# Antibody Fv design against a MIP18 family-like domain-containing protein

The target was a MIP18 family-like domain-containing protein.

Target sequence: MTKRQVEAVLRGVMDPELGVNIVDLGLIYKIEINEQETMSKVRIVMTLTTPGCPLGGWFVDKVTEAVAEGLKLDKSQVTVEISFDPPWNQELMSEEAKAQLGF

Starting heavy (HC) and light (LC) variable domains, each numbered sequentially: VH: EVQLVESGGGVVQPGGSLRLSCAASGFTFSRYNMHWVRQAPGKGLEWVSVIHYILGLRYYADSVKGRFSISRDDSKNSLYLQMNSLRTEDTALYYCAKQDPYPSPGSPHVSFYMGVWGQGTTVTVSS VL: QSVLTQPPSASGTPGQRVTISCSGSSSKMAKLSINWYQQLPGTAPKLLIYSNNKRASGVPDRFSGSKSGTSASLAISGLQSEDEADYYCAARISPKSFVFGGGTKLTVL

In silico complex, binder last:
Amino acid sequence: MTKRQVEAVLRGVMDPELGVNIVDLGLIYKIEINEQETMSKVRIVMTLTTPGCPLGGWFVDKVTEAVAEGLKLDKSQVTVEISFDPPWNQELMSEEAKAQLGF
Amino acid sequence: EVQLVESGGGVVQPGGSLRLSCAASGFTFSRYNMHWVRQAPGKGLEWVSVIHYILGLRYYADSVKGRFSISRDDSKNSLYLQMNSLRTEDTALYYCAKQDPYPSPGSPHVSFYMGVWGQGTTVTVSS
Amino acid sequence: QSVLTQPPSASGTPGQRVTISCSGSSSKMAKLSINWYQQLPGTAPKLLIYSNNKRASGVPDRFSGSKSGTSASLAISGLQSEDEADYYCAARISPKSFVFGGGTKLTVL
């Protein structure tokens, strides 16, 4: 599996408050793939638009489910971490996301 | 206790302007999307506008686009609606409302609703 | 045009069960979270039901909500005279907009 395949799955995950996928919002900081003979592991580091977002746990669950289902992995093979280093800001959004939100 | 109190309504002629205010208390105002909703006499509820707490994004119903401007001042816990180029069909009771998200564990999506409403302020546009 | 359609009126007698429908014509309706608001005469709207079937704090259990496909329902069992009000279904269509149904005037006979 490739980072491009993981990213494609993540583009299907929408931020429910903004209505933009989490890749185009710039929420994905890192995708690490560790392939092994018997089991591959995927680690995703992501952020939230604010540190006080009540949806943090929902995002961890949603991303884990999307990656596991989309890549036919067991959920134990997927790790999702929330990081605010660096803090998210609007410049992390793609130009398409900025245009969609009216920037 | 969460409270929303609207003010600034009045009587104006068509083409005139008014600015509505909504004073909020009892919650962290800067963390919530806020709405204006109106109700013409004897009619149903009509959503007017929302301002998001994320990025200050502002959206409007088609019936008011280009004439109304929503804004917020988080330091004053206040929501505003600037209404310009008023028409007789803008005559209504104007409510402010707090949007609440509801993250439901095990649900496929997040639910959003207007959990707290003010009592409204009346705008009358008449010649 | 509203994407949520309600009957303009409904009626019942005390003790009866009344249902108020809310229907949408688009496949997006199936994914929407439907809320219900009660507006007593001369008062601000009050949230009754959120997330299709969850009662707001302080709402009696004789009020219930359900949703199936493109249709949602508010049911009021054990109808009382104080239930005479306007009832609105509503949803967040997108982060950019909310919509209310046209409202249903419930008369208790």

All structures and binding effects described here were computed, not measured.

## The heavy-chain loops

The first mutant was HC N33D/P101L. HC Asn33 had no lasting target contact, and HC Pro101, in CDR-H3, grazed target Pro54. Predicted affinity rose sharply, and this became the parent sequence. The leucine settled against Pro54 while the aspartate made no contact, suggesting a gain from hydrophobic burial, although neither replacement was tested alone.

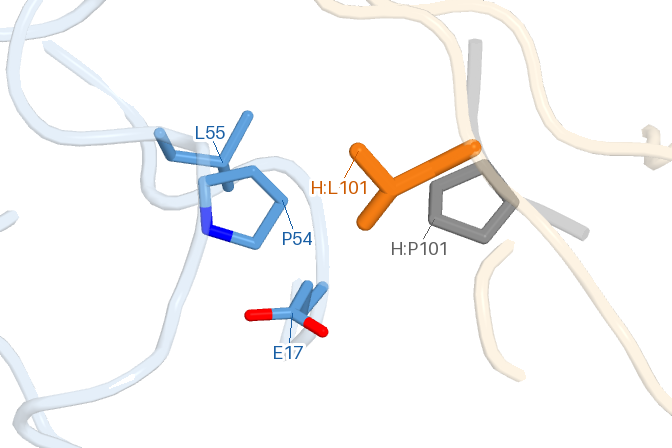
HC P101L is shown with target Glu17, Pro54 and Leu55, the old side chain in gray, the new in orange and the target in blue. Here and below, any dashes link polar atoms that lie close in one sampled model; the discussion ignores those that don't recur across predictions.

HC L55I/P103G/P108A/F112I altered HC Leu55, which lay against target Trp88, Gln90, Met93 and Phe103. HC Pro103 touched target Leu55, HC Pro108 skimmed Trp58 and Lys62, and HC Phe112 covered Pro16 and Glu17. Predicted binding was much weaker. HC Ile55 reached target Leu18 but lost Trp88 and Met93, and the other new residues made only faint contact, so poorer hydrophobic packing was a likely cause.

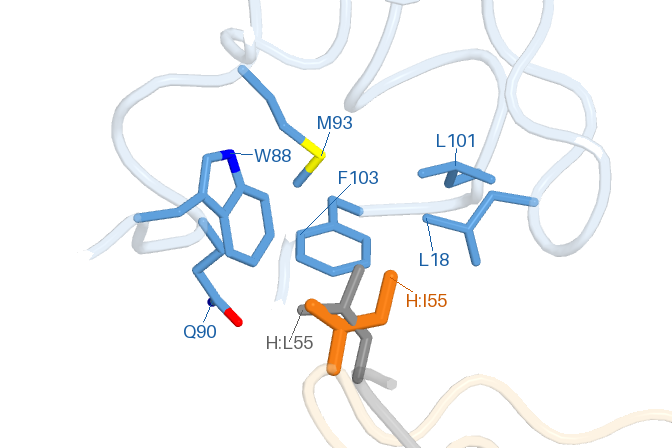
HC L55I is shown with target Leu18, Trp88, Gln90, Met93, Leu101 and Phe103.

In HC R31L/Y53H/G56H/P108G, the old HC Tyr53 hydrogen-bonded to target Glu17 and leaned on it and Thr50. HC Arg31 brushed Thr50, Gly52 and Cys53, HC Pro108 skimmed Trp58 and Lys62, and HC Gly56 was out of contact. The set was predicted to improve binding and became the parent sequence. HC His53 kept the hydrogen bond and Thr50 contact, and HC Leu57 regained target Phe103, lost in the first mutant. The other new residues contributed little contact, leaving the source of the gain unclear.

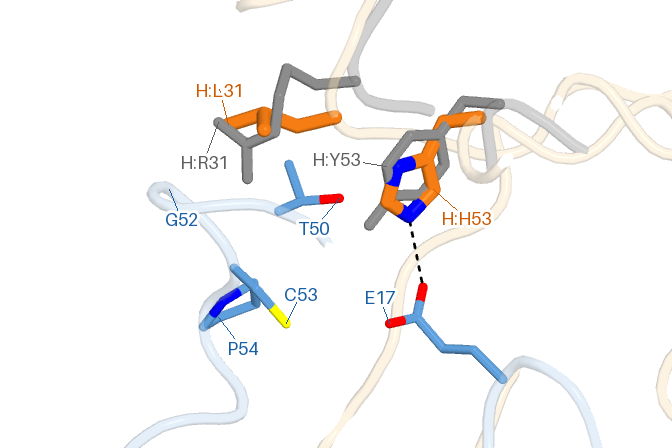
HC Y53H and R31L are shown with target Glu17, Thr50, Gly52, Cys53 and Pro54.

HC L57Q/V110I changed a leucine resting on target Leu101 and Phe103 and a valine set among target Pro16, Leu55 and Trp58. Predicted affinity fell. The isoleucine kept the valine's partners, while the glutamine hydrogen-bonded to the target Leu101 backbone but lost Phe103. That polar bond may have been poor compensation for a hydrophobic contact.

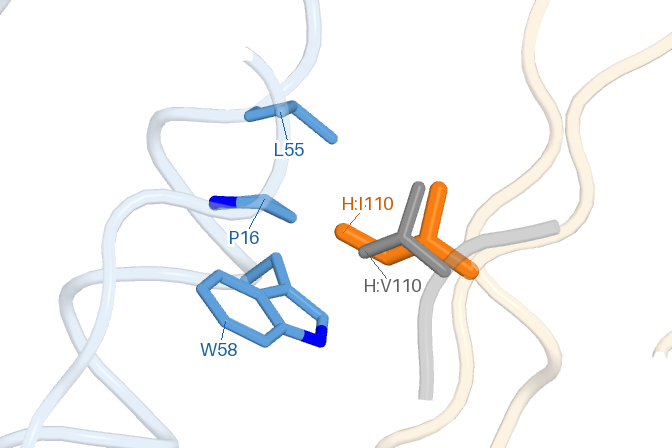
HC V110I is shown with target Pro16, Leu55 and Trp58.

## Around target Pro16, Glu17 and Leu18

HC H53V/I54H with LC R92K/P95Q removed HC His53, a hydrogen-bond partner of target Glu17, and HC Ile54, which touched Glu17, Leu18 and Thr49. In CDR-L3, LC Arg92 bonded to the backbone of target Pro16 and Glu17, and LC Pro95 lay against Glu17 and Leu18. By the model, this mutant was far less likely to bind. HC His54 bonded to target Thr49, and Glu17 gained a salt bridge with LC Lys92 and a hydrogen bond with HC His52. These apparently could not replace the original bonds and packing.

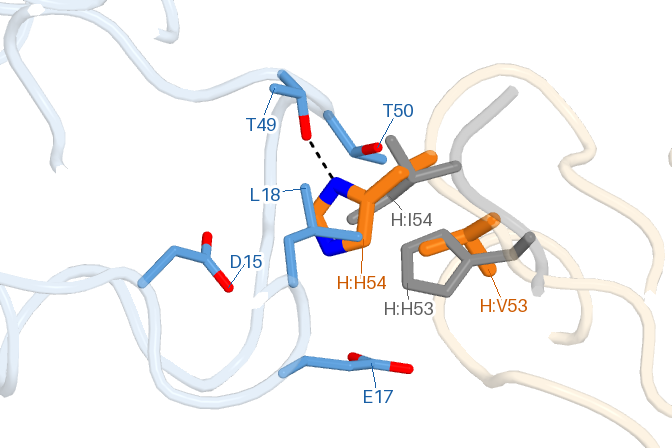
HC I54H and H53V are shown with target Asp15, Glu17, Leu18, Thr49 and Thr50.

HC L55Y/P103F/V110W/F112K changed the leucine beside target Trp88 and Met93, the proline and valine against target Leu55 and Trp58, and the phenylalanine over Pro16 and Glu17. Predicted affinity dropped steeply. No reliable binding arrangement emerged, so contacts could not be assigned. The added aromatic bulk may have crowded the interface, and lysine was probably a poor cover for Pro16.

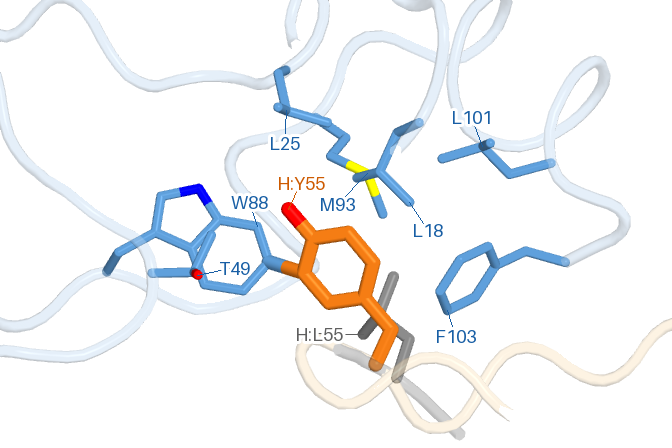
HC L55Y is shown with target Leu18, Leu25, Thr49, Trp88, Met93, Leu101 and Phe103.

Next came HC L31P/H53A/I54V/F112Y. HC Leu31 lightly touched target Thr50 and Gly52, while HC His53, Ile54 and Phe112 all met target Glu17. The replacements were predicted to impair binding severely. The tyrosine added hydrogen bonds to Glu17, but the alanine made no contact and the valine exchanged Glu17 for Trp88. Losing the histidine's bond and packing may have outweighed the gains.

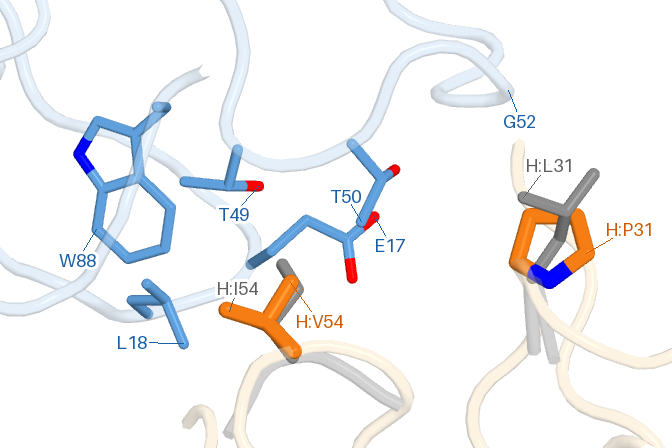
HC I54V and L31P are shown with target Glu17, Leu18, Thr49, Thr50, Gly52 and Trp88.

HC L57F/P103A/G108L with LC P95T spanned the interface. The old residues touched, respectively, target Leu101 and Phe103, Leu55 and Trp58, Trp58 and Lys62 (faintly), and Glu17 and Leu18. Predicted binding weakened greatly. HC Phe57 added target Leu18, HC Leu108 lay along Lys62, and LC Thr95 kept the proline's partners. However, HC Ala103 lost target Leu55, and unchanged HC residues lost Thr50 and Met93, suggesting a disturbed overall fit.

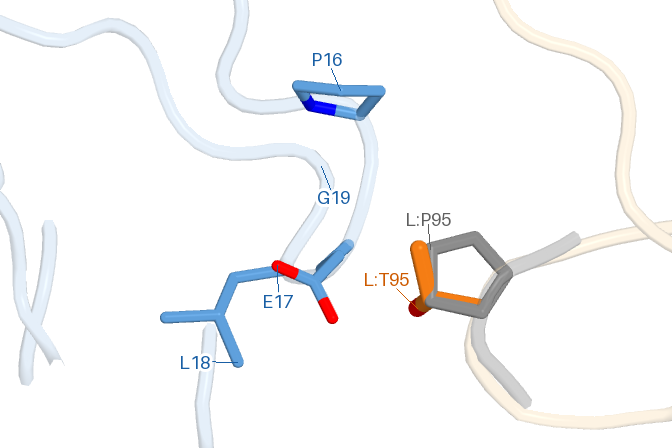
LC P95T is shown with target Pro16, Glu17, Leu18 and Gly19.

In HC I54F/D100T/G108S with LC A30D, only HC Ile54 had firm contacts beforehand, with target Glu17, Leu18 and Thr49. Predicted affinity fell a long way. The phenylalanine reached target Trp88, the antibody shifted, and HC Leu55 lost Trp88 and Met93. The ring may have displaced its neighbor, though indirect effects of the other replacements could not be excluded.

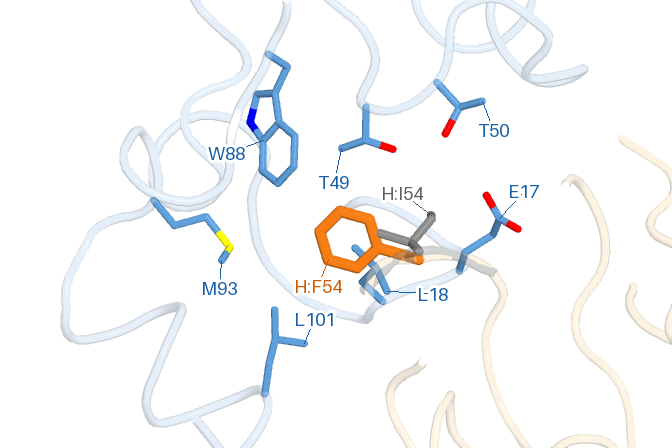
HC I54F is shown with target Glu17, Leu18, Thr49, Thr50, Trp88, Met93 and Leu101.

## CDR-H3, CDR-L3 and their neighbors

HC H52L/L101S/F112Y with LC R92E changed HC His52, which grazed target Glu17 and Leu18, and HC Leu101, now against target Pro54 and Leu55. HC Phe112 and LC Arg92 both held Pro16 and Glu17. The mutant was much less likely to bind, by the model. The new leucine met target Glu17, but the serine and tyrosine made only slight contact and the glutamate none. Unable to donate arginine's hydrogen bonds, glutamate was probably also repelled by Glu17.

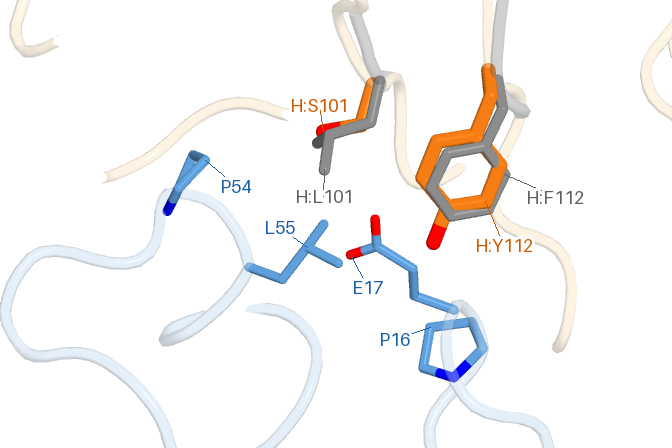
HC F112Y and L101S are shown with target Pro16, Glu17, Pro54 and Leu55.

HC H52R/Y59F/L101A/G108D replaced the leucine on target Pro54 and Leu55, plus residues marginally touching target Glu17 and Leu18 (HC His52), Leu101 (HC Tyr59), and Trp58 and Lys62 (HC Gly108). Predicted binding was far weaker. The arginine bonded to the Glu17 backbone and the aspartate formed a salt bridge with Lys62, but the alanine scarcely reached target Leu55. Lost hydrophobic burial plausibly outweighed these polar additions.

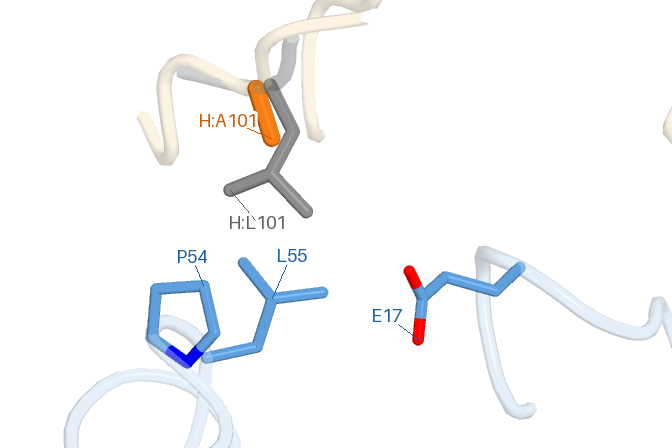
HC L101A is shown with target Glu17, Pro54 and Leu55.

HC I54V/P103L with LC R92H/P95L altered HC Pro103, against target Leu55 and Trp58, along with HC Ile54, LC Arg92 and LC Pro95, all in contact with target Glu17. This combination was predicted to impair binding. HC Leu103 kept both partners, but the other new residues all lost Glu17, and the histidine left the target entirely. A looser hold on that loop was the likely cost.

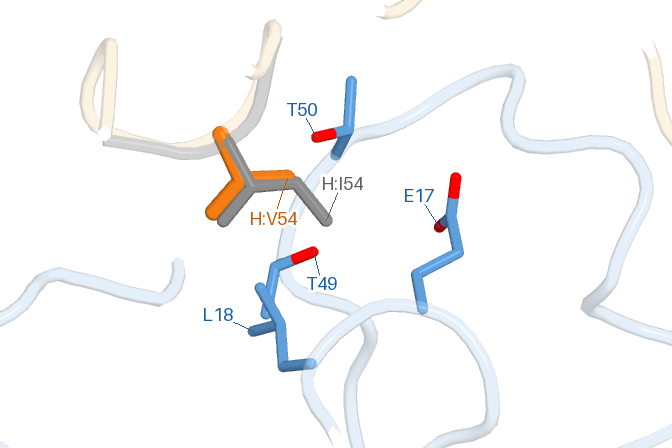
HC I54V is shown with target Glu17, Leu18, Thr49 and Thr50.

HC H53D/F112W with LC R92K/P95M also changed residues surrounding target Glu17, two that hydrogen-bonded to it (HC His53 and LC Arg92) and two that lay against it. Predicted affinity fell drastically, and the model could not place the antibody with confidence. Repulsion between the aspartate and Glu17 was one possible reason, and crowding by tryptophan another.

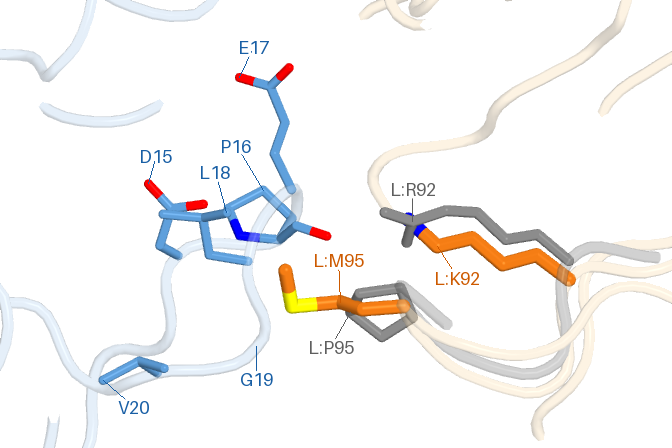
LC P95M and R92K, laid onto the parent sequence's pose, are shown with target Asp15, Pro16, Glu17, Leu18, Gly19 and Val20.

HC L31G/L101D/G108S/F112Y involved peripheral contacts at HC 31 and 108, the leucine on target Pro54 and Leu55, and the phenylalanine on Pro16 and Glu17. The model rated binding much less likely. The tyrosine kept its predecessor's partners, but the aspartate lost the leucine's and sat near target Glu17, probably adding repulsion to the loss of packing.

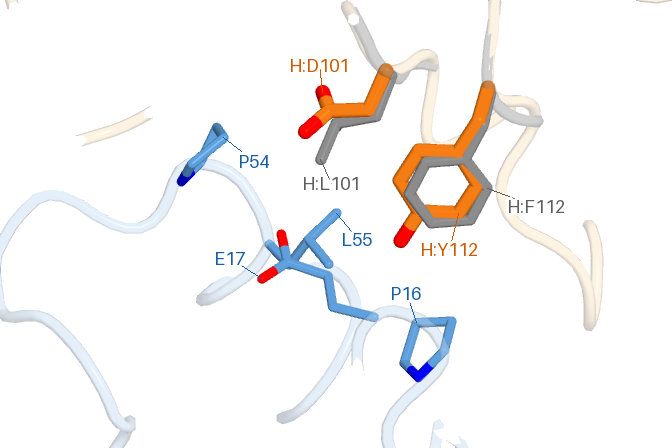
HC F112Y and L101D are shown with target Pro16, Glu17, Pro54 and Leu55.

## The Thr50 region and the rim

HC L31K/H53L replaced the leucine brushing target Thr50 and Gly52 and the histidine engaging Glu17 and Thr50. Predicted binding was weaker. The lysine only grazed Gly52, and the new leucine touched Glu17 and Thr50 loosely. Its inability to hydrogen-bond offered the simplest explanation.

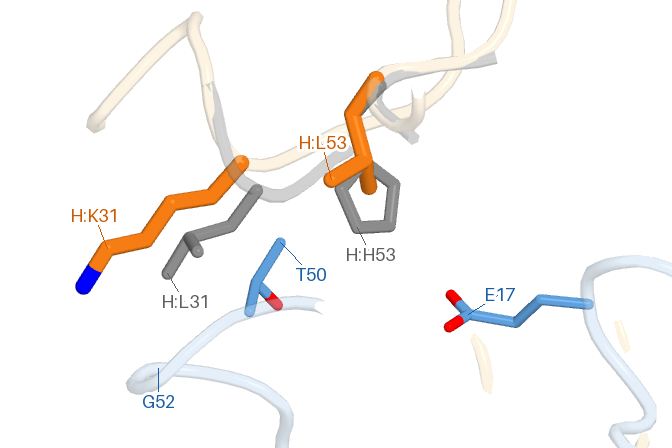
HC H53L and L31K are shown with target Glu17, Thr50 and Gly52.

HC I54M/L101D changed the isoleucine against target Glu17, Leu18 and Thr49 and the leucine against target Pro54 and Leu55. The pair was predicted to impair binding greatly. Methionine preserved the isoleucine's contacts, whereas aspartate kept only Leu55 and again approached Glu17. This pointed toward the acid, without clearing the methionine.

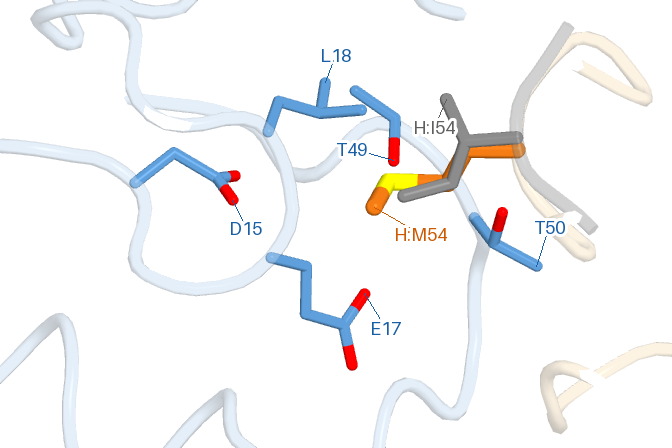
HC I54M is shown with target Asp15, Glu17, Leu18, Thr49 and Thr50.

LC P95T/K96Y replaced the proline on target Glu17 and Leu18 and a lysine that just reached Gln100. Predicted affinity declined. The threonine retained both contacts and the tyrosine made none. So small a change in contacts explained little, though proline may have helped hold CDR-L3 in shape.

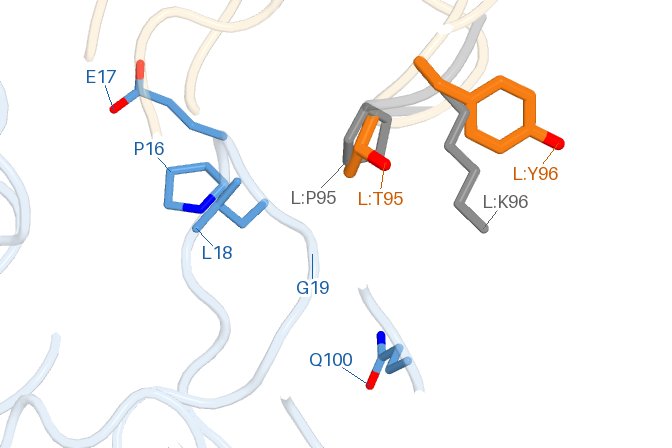
LC P95T and K96Y are shown with target Pro16, Glu17, Leu18, Gly19 and Gln100.

HC H52K/L101V changed the histidine grazing target Glu17 and Leu18 and the leucine on target Pro54 and Leu55. Predicted affinity was essentially unchanged, and the parent sequence was retained. The lysine bonded to the Glu17 backbone and lay against Leu18, while the valine kept Leu55 but lost Pro54. Either a smaller branched hydrophobe sufficed or the lysine offset its cost.

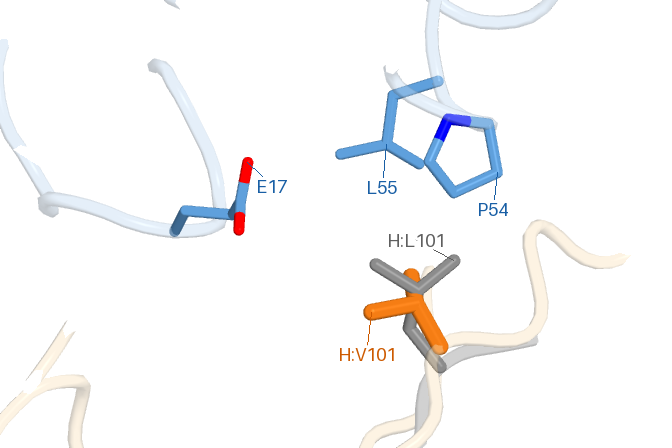
HC L101V is shown with target Glu17, Pro54 and Leu55.

## What the target wants from a binder

The best design carried HC R31L/N33D/Y53H/G56H/P101L/P108G with an unchanged LC. Its modelled interface was confident, and its predicted binding was far stronger than that of the starting design.

Final sequence: VH: EVQLVESGGGVVQPGGSLRLSCAASGFTFSLYDMHWVRQAPGKGLEWVSVIHHILHLRYYADSVKGRFSISRDDSKNSLYLQMNSLRTEDTALYYCAKQDLYPSPGSGHVSFYMGVWGQGTTVTVSS VL: QSVLTQPPSASGTPGQRVTISCSGSSSKMAKLSINWYQQLPGTAPKLLIYSNNKRASGVPDRFSGSKSGTSASLAISGLQSEDEADYYCAARISPKSFVFGGGTKLTVL

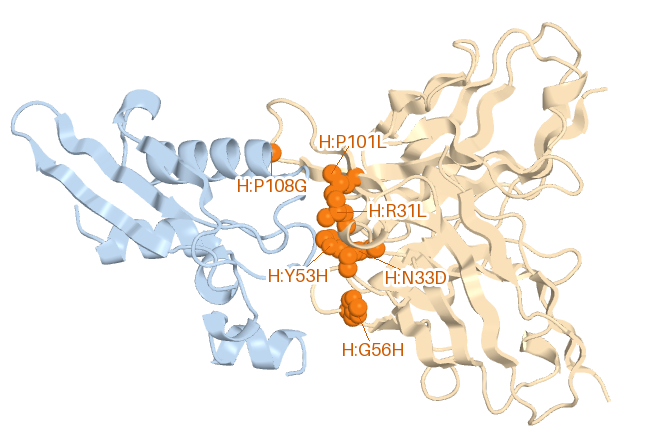
The whole final complex is shown with the target in pale blue, the binder in pale orange and side chains that differ from the start as orange spheres.

Because replacements always came in groups, each positional preference was an inference. Around target Pro16, Glu17 and Leu18, the predictions favored a hydrogen-bonding ring at HC 53 (histidine or tyrosine), arginine at LC 92 to bind the backbone, and close packing from HC Ile54, HC Phe112 and LC Pro95.

Elsewhere they favored moderately sized hydrophobic side chains. HC Leu55 and Leu57 covered target Trp88, Met93, Leu101 and Phe103. HC Pro103 and Val110 fitted against target Leu55 and Trp58, alongside leucine, or possibly valine, at HC 101.

The predictions disfavored alanine, serine or aspartate at HC 101, and new aromatic bulk at HC 54, 55, 57, 103 or 110. Acids at HC 53, HC 101 or LC 92, close to target Glu17, also accompanied large predicted losses, although HC Asp33 was tolerated nearby. New salt bridges and hydrogen bonds brought no predicted gain in mutants that surrendered existing packing.